# Tuning a nanobody against a Pseudoclavibacter enzyme

A lone histidine sits on a helix in this binding site, with small, mostly nonpolar side chains nearby and arginines all around. The target is a mycothiol-dependent enzyme of the maleylpyruvate isomerase family from Pseudoclavibacter, and the binder is a nanobody. All structures and outcomes here are predictions, with no affinity measurements behind them.

Target sequence: MPQRPFPDPDRPYFTPSKRVAGDWSAHIATTLDRTATLLAGLTPEQWETPSKCDGWSVRDVAGHLAWRLGSPTSSLVREASRGVLRKGLRVDSYLDEVAKREGAAPTEELVDRIRTIAAAKVVSPTRAGISELTEAVVHTYDMTEALGLRIRLSPRSTSAVALVRTRVPLSSAASLAKRNRLRATDARWQIGESGPVLEATAARIVLRLFGRTVELGS

Starting nanobody: DVQLVESGGGLVQPGGSLRLSCAASGRTSSIDVMGWFRQAPGKEREFIGAIGWDSDLTYYALSEKGRFTISRDNSKNTLYLQMNSLRPEDTAVYYCAAADEFVDFKESDFDYWGQGTLVTVSS

Structure prediction before any mutation:
């Protein structure tokens, strides 16, 4: 499961492309494939580690990913509707139940499911836009940051995911990017045009923008 | 930096097969994706397919109909293109390409290129 270093740690920072719509299937596939390879090397104890997604272990996050990215849209809608009706729960309580249910599968089965989803995105991509890339990137980092592991995800992928999040009006993410220049030191991108420079890994910047408790440097 | 050298091109009859090789040398640990392009006379370079360096996941151009298979041997830093059922319209210079970052498979997204190997499909 070796995490390869980025090829040039001193290359200039780039600003992500403002155009983030369109087909991200190859990026989703690559992200999921690398995630599955990392997961295949985890110990049983690591699978049970709490992730950066509050309330979810690494196992739960993997279960959520397999369900969210592997299920047909109709199945996702049907499951959500059935859960709300049967339990009287809000959508987030339902998603917690699904993550726990799906995460209970054997770990080698979870890894195989994620690899199968990756292959499917290449061959016959459905739901392969920025929303699905966001799921893949953010939840991968939810697992790897909690484990103290590094994963090399494409700078184009991670910068697009970060940029989209900063465009949510009136959000803390938008405010953070408005007041600071966020520099991903490993992926070599920057978001934000003025203010103090905050340096961190792409993982920590993305997680912070998505509301996880992580520290950014200066 | 990274040097790419293609081999295996040549003259082949319609219906025949060829396997192209691309040997990578130099700073190969930086490579994230490798792929194949081709350029027929008077045409633009055309993406054939690519593979992630640490992955068995392959990406093929939508126009490919399963006659070509990409594989790699990481112990030899070598990328392969197996071409079957060759037709005269497959006549082209075939190029190996590599990138340091995962890309969208456009010609401009690849950082390193080989010099190409000519494949001629003719009676």
């Amino acid at each position: 499961m070796p995490q390869r270093p980025f090829p040039d740690p001193d290359r200039p920072y780039f600003t992500p492309s403002k155009r983030v719509a369109g087909d991200w299937s190859a990026h989703i596939a690559t992200t999921l494939d690398r995630t599955a390879t990392l997961l295949a090397g985890l110990t049983p104890e690591q699978w049970e580690t709490p992730s950066k997604c509050d309330g979810w272990s690494v196992r739960d996050v993997a279960g959520h990913l397999a369900w969210r990215l592997g299920s047909p849209t109709s199945s996702l809608v049907r499951e959500a509707s059935r859960g709300v009706l049967r339990k009287g729960l809000r959508v987030d309580s339902y998603l917690d139940e699904v993550a726990k249910r799906e995460g209970a599968a054997p770990t080698e089965e979870l890894v195989d499911r994620i690899r199968t989803i990756a292959a499917a995105k290449v061959v016959s991509p459905t739901r392969a836009g920025i929303s699905e890339l966001t799921e893949a990137v953010v939840h991968t980092y939810d697992m790897t940051e909690a484990l103290g592991l590094r994963i090399r995800l494409s700078p184009r992928s991670t910068s697009a995911v970060a940029l989209v999040r900063t465009r949510v009006p009136l959000s803390s993410a938008a405010s953070l990017a408005k007041r600071n220049r966020l520099r991903a030191t490993d992926a070599r991108w920057q978001i934000g045009e003025s203010g103090p420079v905050l340096e961190a890994t792409a993982a920590r910047i993305v997680l912070r923008l998505f509301g996880r408790t992580v520290e950014l440097g200066s | 930096d990274v040097q790419l050298v293609e081999s295996g091109g040549g003259l082949v009859q319609p219906g025949g097969s060829l396997r192209l090789s691309c040997a990578a040398s130099g700073r190969t640990s930086s490579i994230d994706v490798m792929g194949w392009f081709r350029q027929a006379p008077g045409k633009e370079r055309e993406f054939i397919g690519a593979i992630g360096w640490d992955s068995d996941l392959t990406y093929y151009a939508l126009s490919e109909k399963g006659r070509f298979t990409i594989s790699r041997d990481n112990s030899k830093n070598t990328l392969y293109l197996q071409m079957n059922s060759l037709r005269p319209e497959d006549t082209a210079v075939y190029y190996c390409a590599a990138a340091d970052e995962f890309v969208d498979f456009k010609e401009s997204d690849f950082d390193y290129w080989g010099q190409g190997t000519l494949v001629t499909v003719s009676s």

Numbering is sequential along each chain and follows no antibody scheme. Each step makes substitutions in the binding loops (CDR1 to CDR3) of the incumbent, the best design so far.

## Step 1: p.Ser55Arg/p.Tyr59Ile

The predicted effect of this CDR2 pair is strongly negative. In the starting nanobody, Ser55 hydrogen-bonds to target Asp33, while Tyr59 rests against target Ala26 and Val122 and hydrogen-bonds to Thr30. The variant cannot be placed reliably. Isoleucine lacks tyrosine's ring and hydroxyl, and arginine may crowd serine's spot, so either could be responsible.

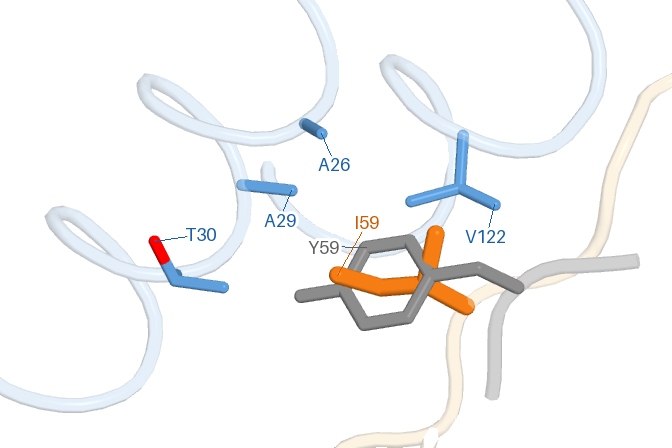
The p.Tyr59Ile substitution, with the old side chain in gray, the new one in orange, and target Ala26, Ala29, Thr30 and Val122 in blue. In every panel, a dashed line is a polar contact in that particular model; the description keeps to bonds found in a majority of the models.

## Step 2: p.Asp54Ser

This CDR2 substitution ranks better and gives a new incumbent. Asp54 forms a salt bridge with target Arg4, whereas serine makes no lasting contact. The contacts do not explain why giving up a charge pair helps.

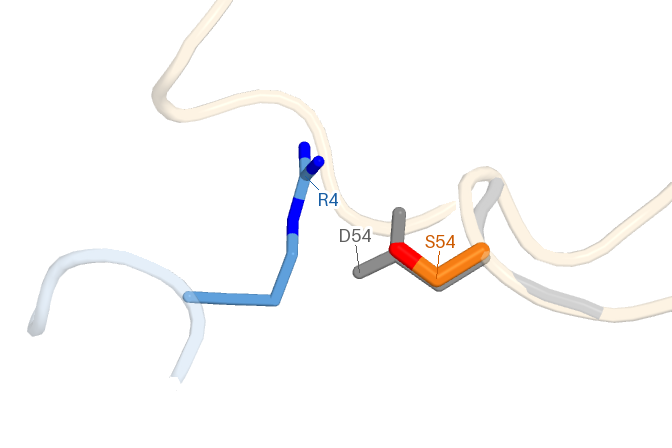
The p.Asp54Ser substitution beside target Arg4.

## Step 3: p.Ser54Asn/p.Leu57Val

These CDR2 changes come out far behind in the prediction. Ser54 has no regular partner, but Leu57 lies against target Ala29, Asp33 and Ala119. The shorter valine may fail to reach those helices, although the variant's placement is uncertain and asparagine could share the blame.

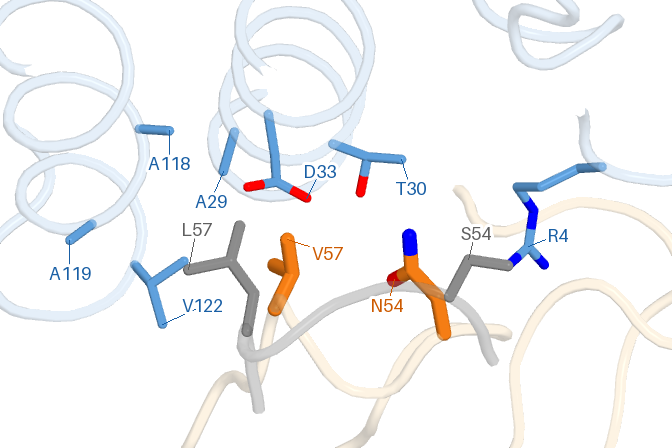
The p.Ser54Asn/p.Leu57Val pair with target residues including Arg4, Ala29, Asp33 and Ala119.

## Step 4: p.Asp56Ser/p.Val103Arg

Together, these substitutions are predicted to be helpful, and both are kept. In CDR2, Ser56 grazes target Asp33, where Asp56 has no consistent contact. In CDR3, Val103 only brushes target His27, while Arg103 makes a backbone hydrogen bond to it, despite approaching the similarly charged target Arg11.

Binder Asp100 also gains a salt bridge to Arg11, and binder Asp104 loses its hydrogen bond to His27. Removing an acid near Asp33 may help, as may the new bonds, but the two substitutions' contributions cannot be separated.

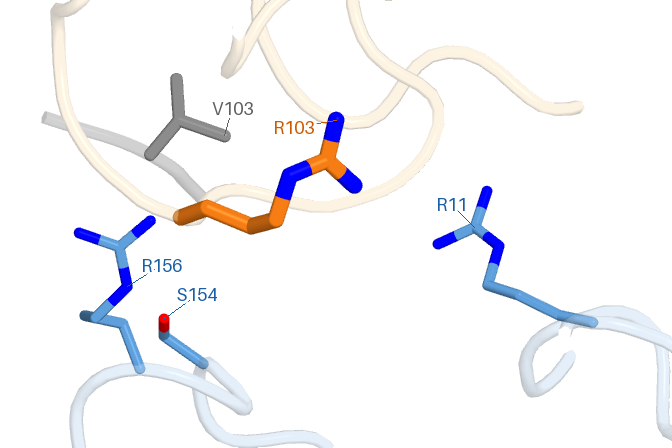
The p.Val103Arg substitution among target Arg11, Ser154 and Arg156.

## Step 5: p.Ile31Leu/p.Asp32Thr

This CDR1 variant ranks far worse. Ile31 has only a glancing contact with target Arg4, but Asp32 forms a salt bridge with target Arg34. Neutral threonine cannot replace that charge, which may be why no dependable binding geometry emerges.

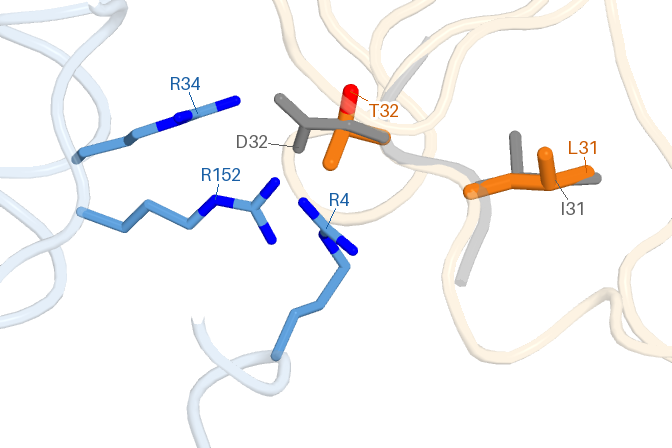
The p.Ile31Leu/p.Asp32Thr variant overlaid on the incumbent's pose, near target Arg4, Arg34 and Arg152.

## Step 6: p.Ser30Pro/p.Asp104Ser

The pair is predicted to be very harmful, leaving the nanobody's position unresolved. Ser30 in CDR1 skims target Arg4, while Asp104 in CDR3 sits against target His27 and pairs with Arg156. Serine at 104 would forfeit that salt bridge, and proline could separately strain CDR1.

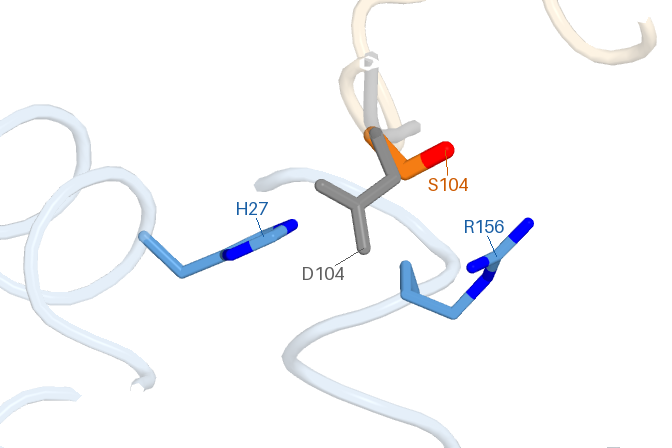
The p.Asp104Ser substitution overlaid on the incumbent's pose, with target His27 and Arg156.

## Step 7: p.Thr58Arg/p.Asp104Gly

By the score, this design is far inferior. Thr58 in CDR2 only just reaches target Val122, whereas glycine at 104 removes the side chain that meets target His27 and Arg156. With no trustworthy complex to inspect, suspicion again falls on losing Asp104, though the added arginine may also hurt.

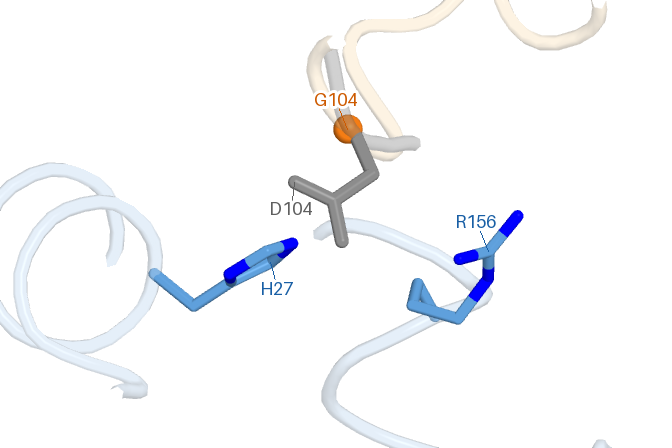
The p.Asp104Gly substitution superposed on the incumbent's pose, beside target His27 and Arg156.

## Step 8: p.Arg103Lys

This conservative CDR3 swap ranks worse. Lysine retains the backbone hydrogen bond to target His27 and avoids the close approach to target Arg11, while binder Asp104 regains its hydrogen bond to His27. Those changes look favorable, so the preference for arginine goes unexplained.

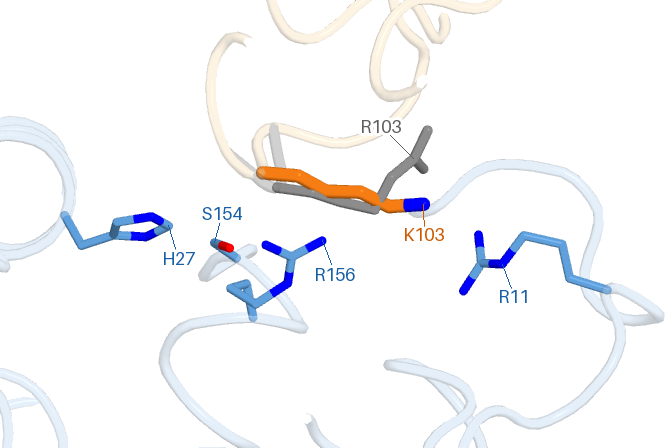
The p.Arg103Lys substitution with target Arg11, His27, Ser154 and Arg156.

## Step 9: p.Gly52Leu/p.Phe105Leu

The two leucines come out ahead in the prediction and join the incumbent. In CDR2, Leu52 settles against target Thr30, where glycine offers no side chain. In CDR3, Leu105 keeps only a trace of phenylalanine's contact with target Ala26.

Nearby, binder Asp104 recovers its hydrogen bond to target His27, and binder Arg103 approaches target Arg156. The nanobody loses Asp100's salt bridge to Arg11 and the backbone hydrogen bonds from Phe102 to Ser154 and Arg103 to His27. Filling space beside Thr30 plausibly outweighs those losses, but neither leucine is tested alone.

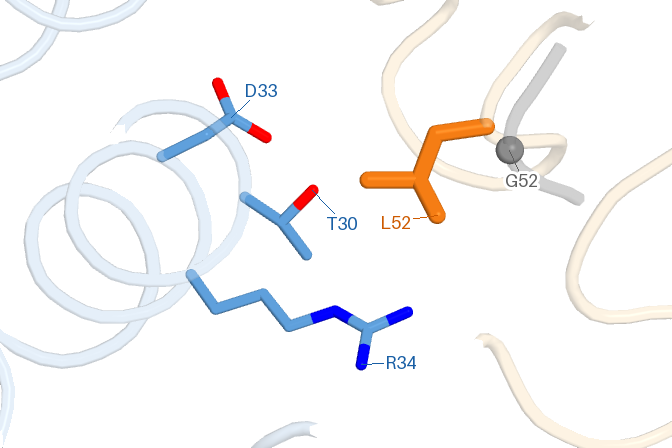
The p.Gly52Leu substitution near target Thr30, Asp33 and Arg34.

## Step 10: p.Thr58Val

This CDR2 substitution is predicted to be harmless, ranking about level, so the incumbent stays. The similarly shaped threonine and valine both brush target Val122, suggesting that the hydroxyl matters little.

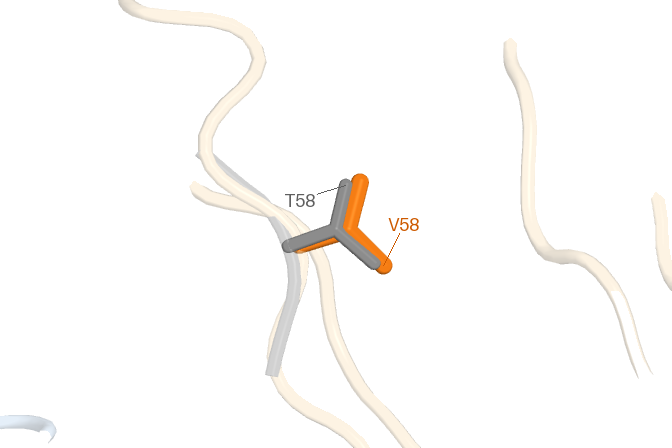
The p.Thr58Val substitution, with no target residue near enough to draw.

## Step 11: p.Leu52Asn/p.Arg103Gly

Here the predicted effect is negative. Asn52 trades leucine's packing against target Thr30 for a hydrogen bond to Arg34. Gly103 makes a backbone hydrogen bond to target His27, replacing arginine's contact with Arg11 and backbone bond to Ser154.

Binder Asp32 and Asp104 gain salt bridges to target Arg4 and Arg156, respectively, but Asp104 stops resting against His27. The extra polar bonds apparently fail to repay the lost packing.

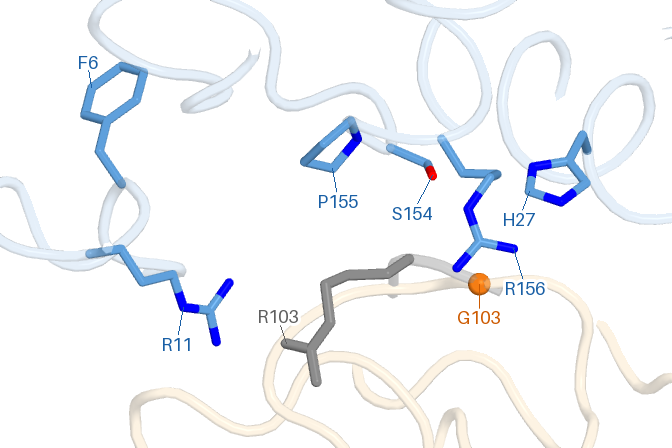
The p.Arg103Gly substitution with target residues including Arg11, His27, Ser154 and Arg156.

## Step 12: p.Phe102Met/p.Asp104Lys

This CDR3 pair falls far behind in the prediction and yields no convincing complex. Phe102 nestles among target Ala26, His27, Thr30 and Ser154, and Asp104 hydrogen-bonds to His27. Flexible methionine may fill the ring's space poorly, while lysine would reverse the charge near target Arg156.

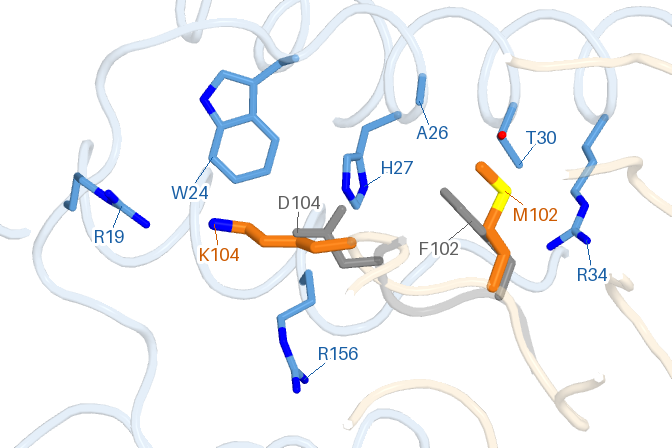
The p.Phe102Met/p.Asp104Lys variant overlaid on the incumbent's pose, with target residues including Ala26, His27, Thr30 and Arg156.

## Step 13: p.Asp104Glu/p.Tyr112Asp

With these CDR3 substitutions, the design ranks much worse. Glu104 keeps the hydrogen bond to target His27 but loses aspartate's close fit against it. Neither residue at 112 engages the target. Binder Phe102 and Arg103 also rearrange their contacts around target Ser154. The longer acid may displace the loop, or Tyr112 may be needed to support it.

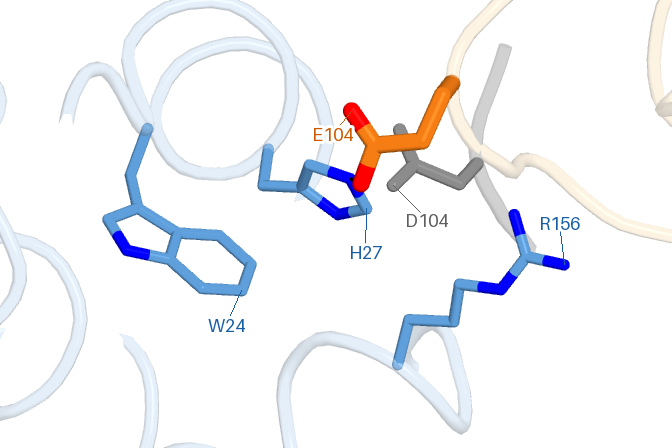
The p.Asp104Glu substitution beside target Trp24, His27 and Arg156.

## Step 14: p.Arg27Leu/p.Arg103Tyr

This combination is greatly inferior by the score. Binder position 27, in CDR1, has no stable target contact either way. Tyr103 lies against target Phe14, Pro155 and Arg156 instead of Arg11, and its backbone bond moves from Ser154 to His27. Meanwhile, binder Asp109 loses its salt bridge to Arg156, and Asp104 its packing against His27. The ring may win its contacts at its neighbors' expense.

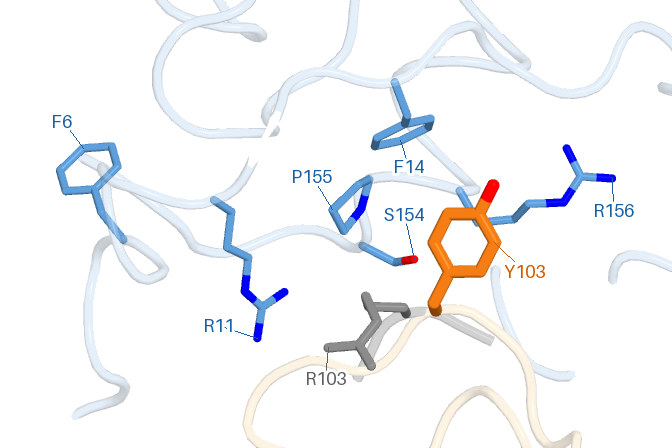
The p.Arg103Tyr substitution among target residues including Arg11, Phe14, Pro155 and Arg156.

## Step 15: p.Glu101Trp/p.Asp111Val

Replacing these CDR3 acids has a large negative predicted effect. Trp101 keeps glutamate's contacts with target Pro7 and Pro155 and adds Phe6, Arg152 and Leu153, but surrenders the salt bridge to Arg11. Val111 grazes Arg11, where Asp111 has no regular contact.

Although binder Asp100 picks up a bridge to Arg11, Phe102 and Arg103 lose contacts with target Ser154. Lost negative charge and a shifted loop are both plausible causes.

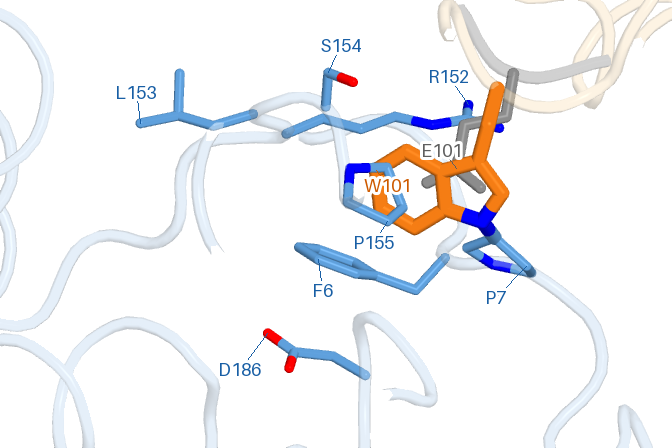
The p.Glu101Trp substitution with target residues including Phe6, Pro7, Arg152, Leu153 and Pro155.

## The final design: p.Gly52Leu/p.Asp54Ser/p.Asp56Ser/p.Val103Arg/p.Phe105Leu

The overall best is the design from step 9, which also carries the substitutions from steps 2 and 4. It ranks far better than the start, and its interface is predicted with confidence.

Final nanobody: DVQLVESGGGLVQPGGSLRLSCAASGRTSSIDVMGWFRQAPGKEREFIGAILWSSSLTYYALSEKGRFTISRDNSKNTLYLQMNSLRPEDTAVYYCAAADEFRDLKESDFDYWGQGTLVTVSS

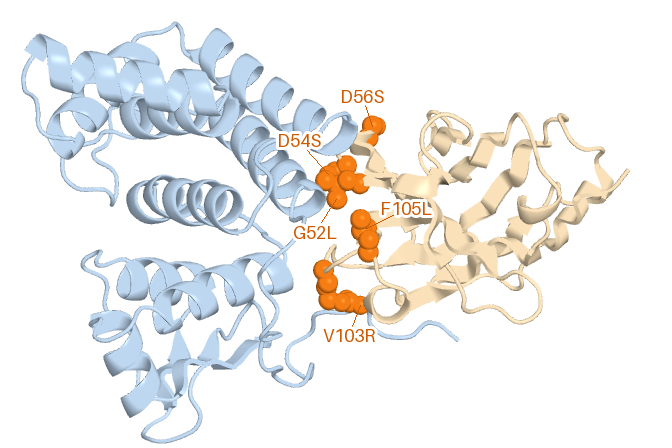
The whole final complex, with the target in pale blue, the binder in pale orange, and side chains that differ from the start as orange spheres.

## What this target wants

The predictions favor nonpolar and aromatic side chains over the target helix running through Ala26, His27, Ala29 and Thr30. Binder Leu52, Leu57, Tyr59 and Phe102 supply that cover, while small, polar Ser55 bonds to target Asp33.

Around this core, they favor well-placed binder acids: Asp32 facing target Arg34 and Arg152, Glu101 facing Arg11, Asp109 facing Arg156, and the short Asp104 against His27. Charge alone is a poor guide, however, since serine beats aspartate at binder position 54 and arginine beats lysine at 103. Position 58 accepts threonine or valine.

The predictions argue against shrinking the core side chains, replacing Asp32 or Asp104, or putting bulky aromatics at 101 or 103 for extra contact. These warnings come from paired substitutions, so each is an inference. The best supported concerns Asp104, because every variant that replaces it ranks far worse.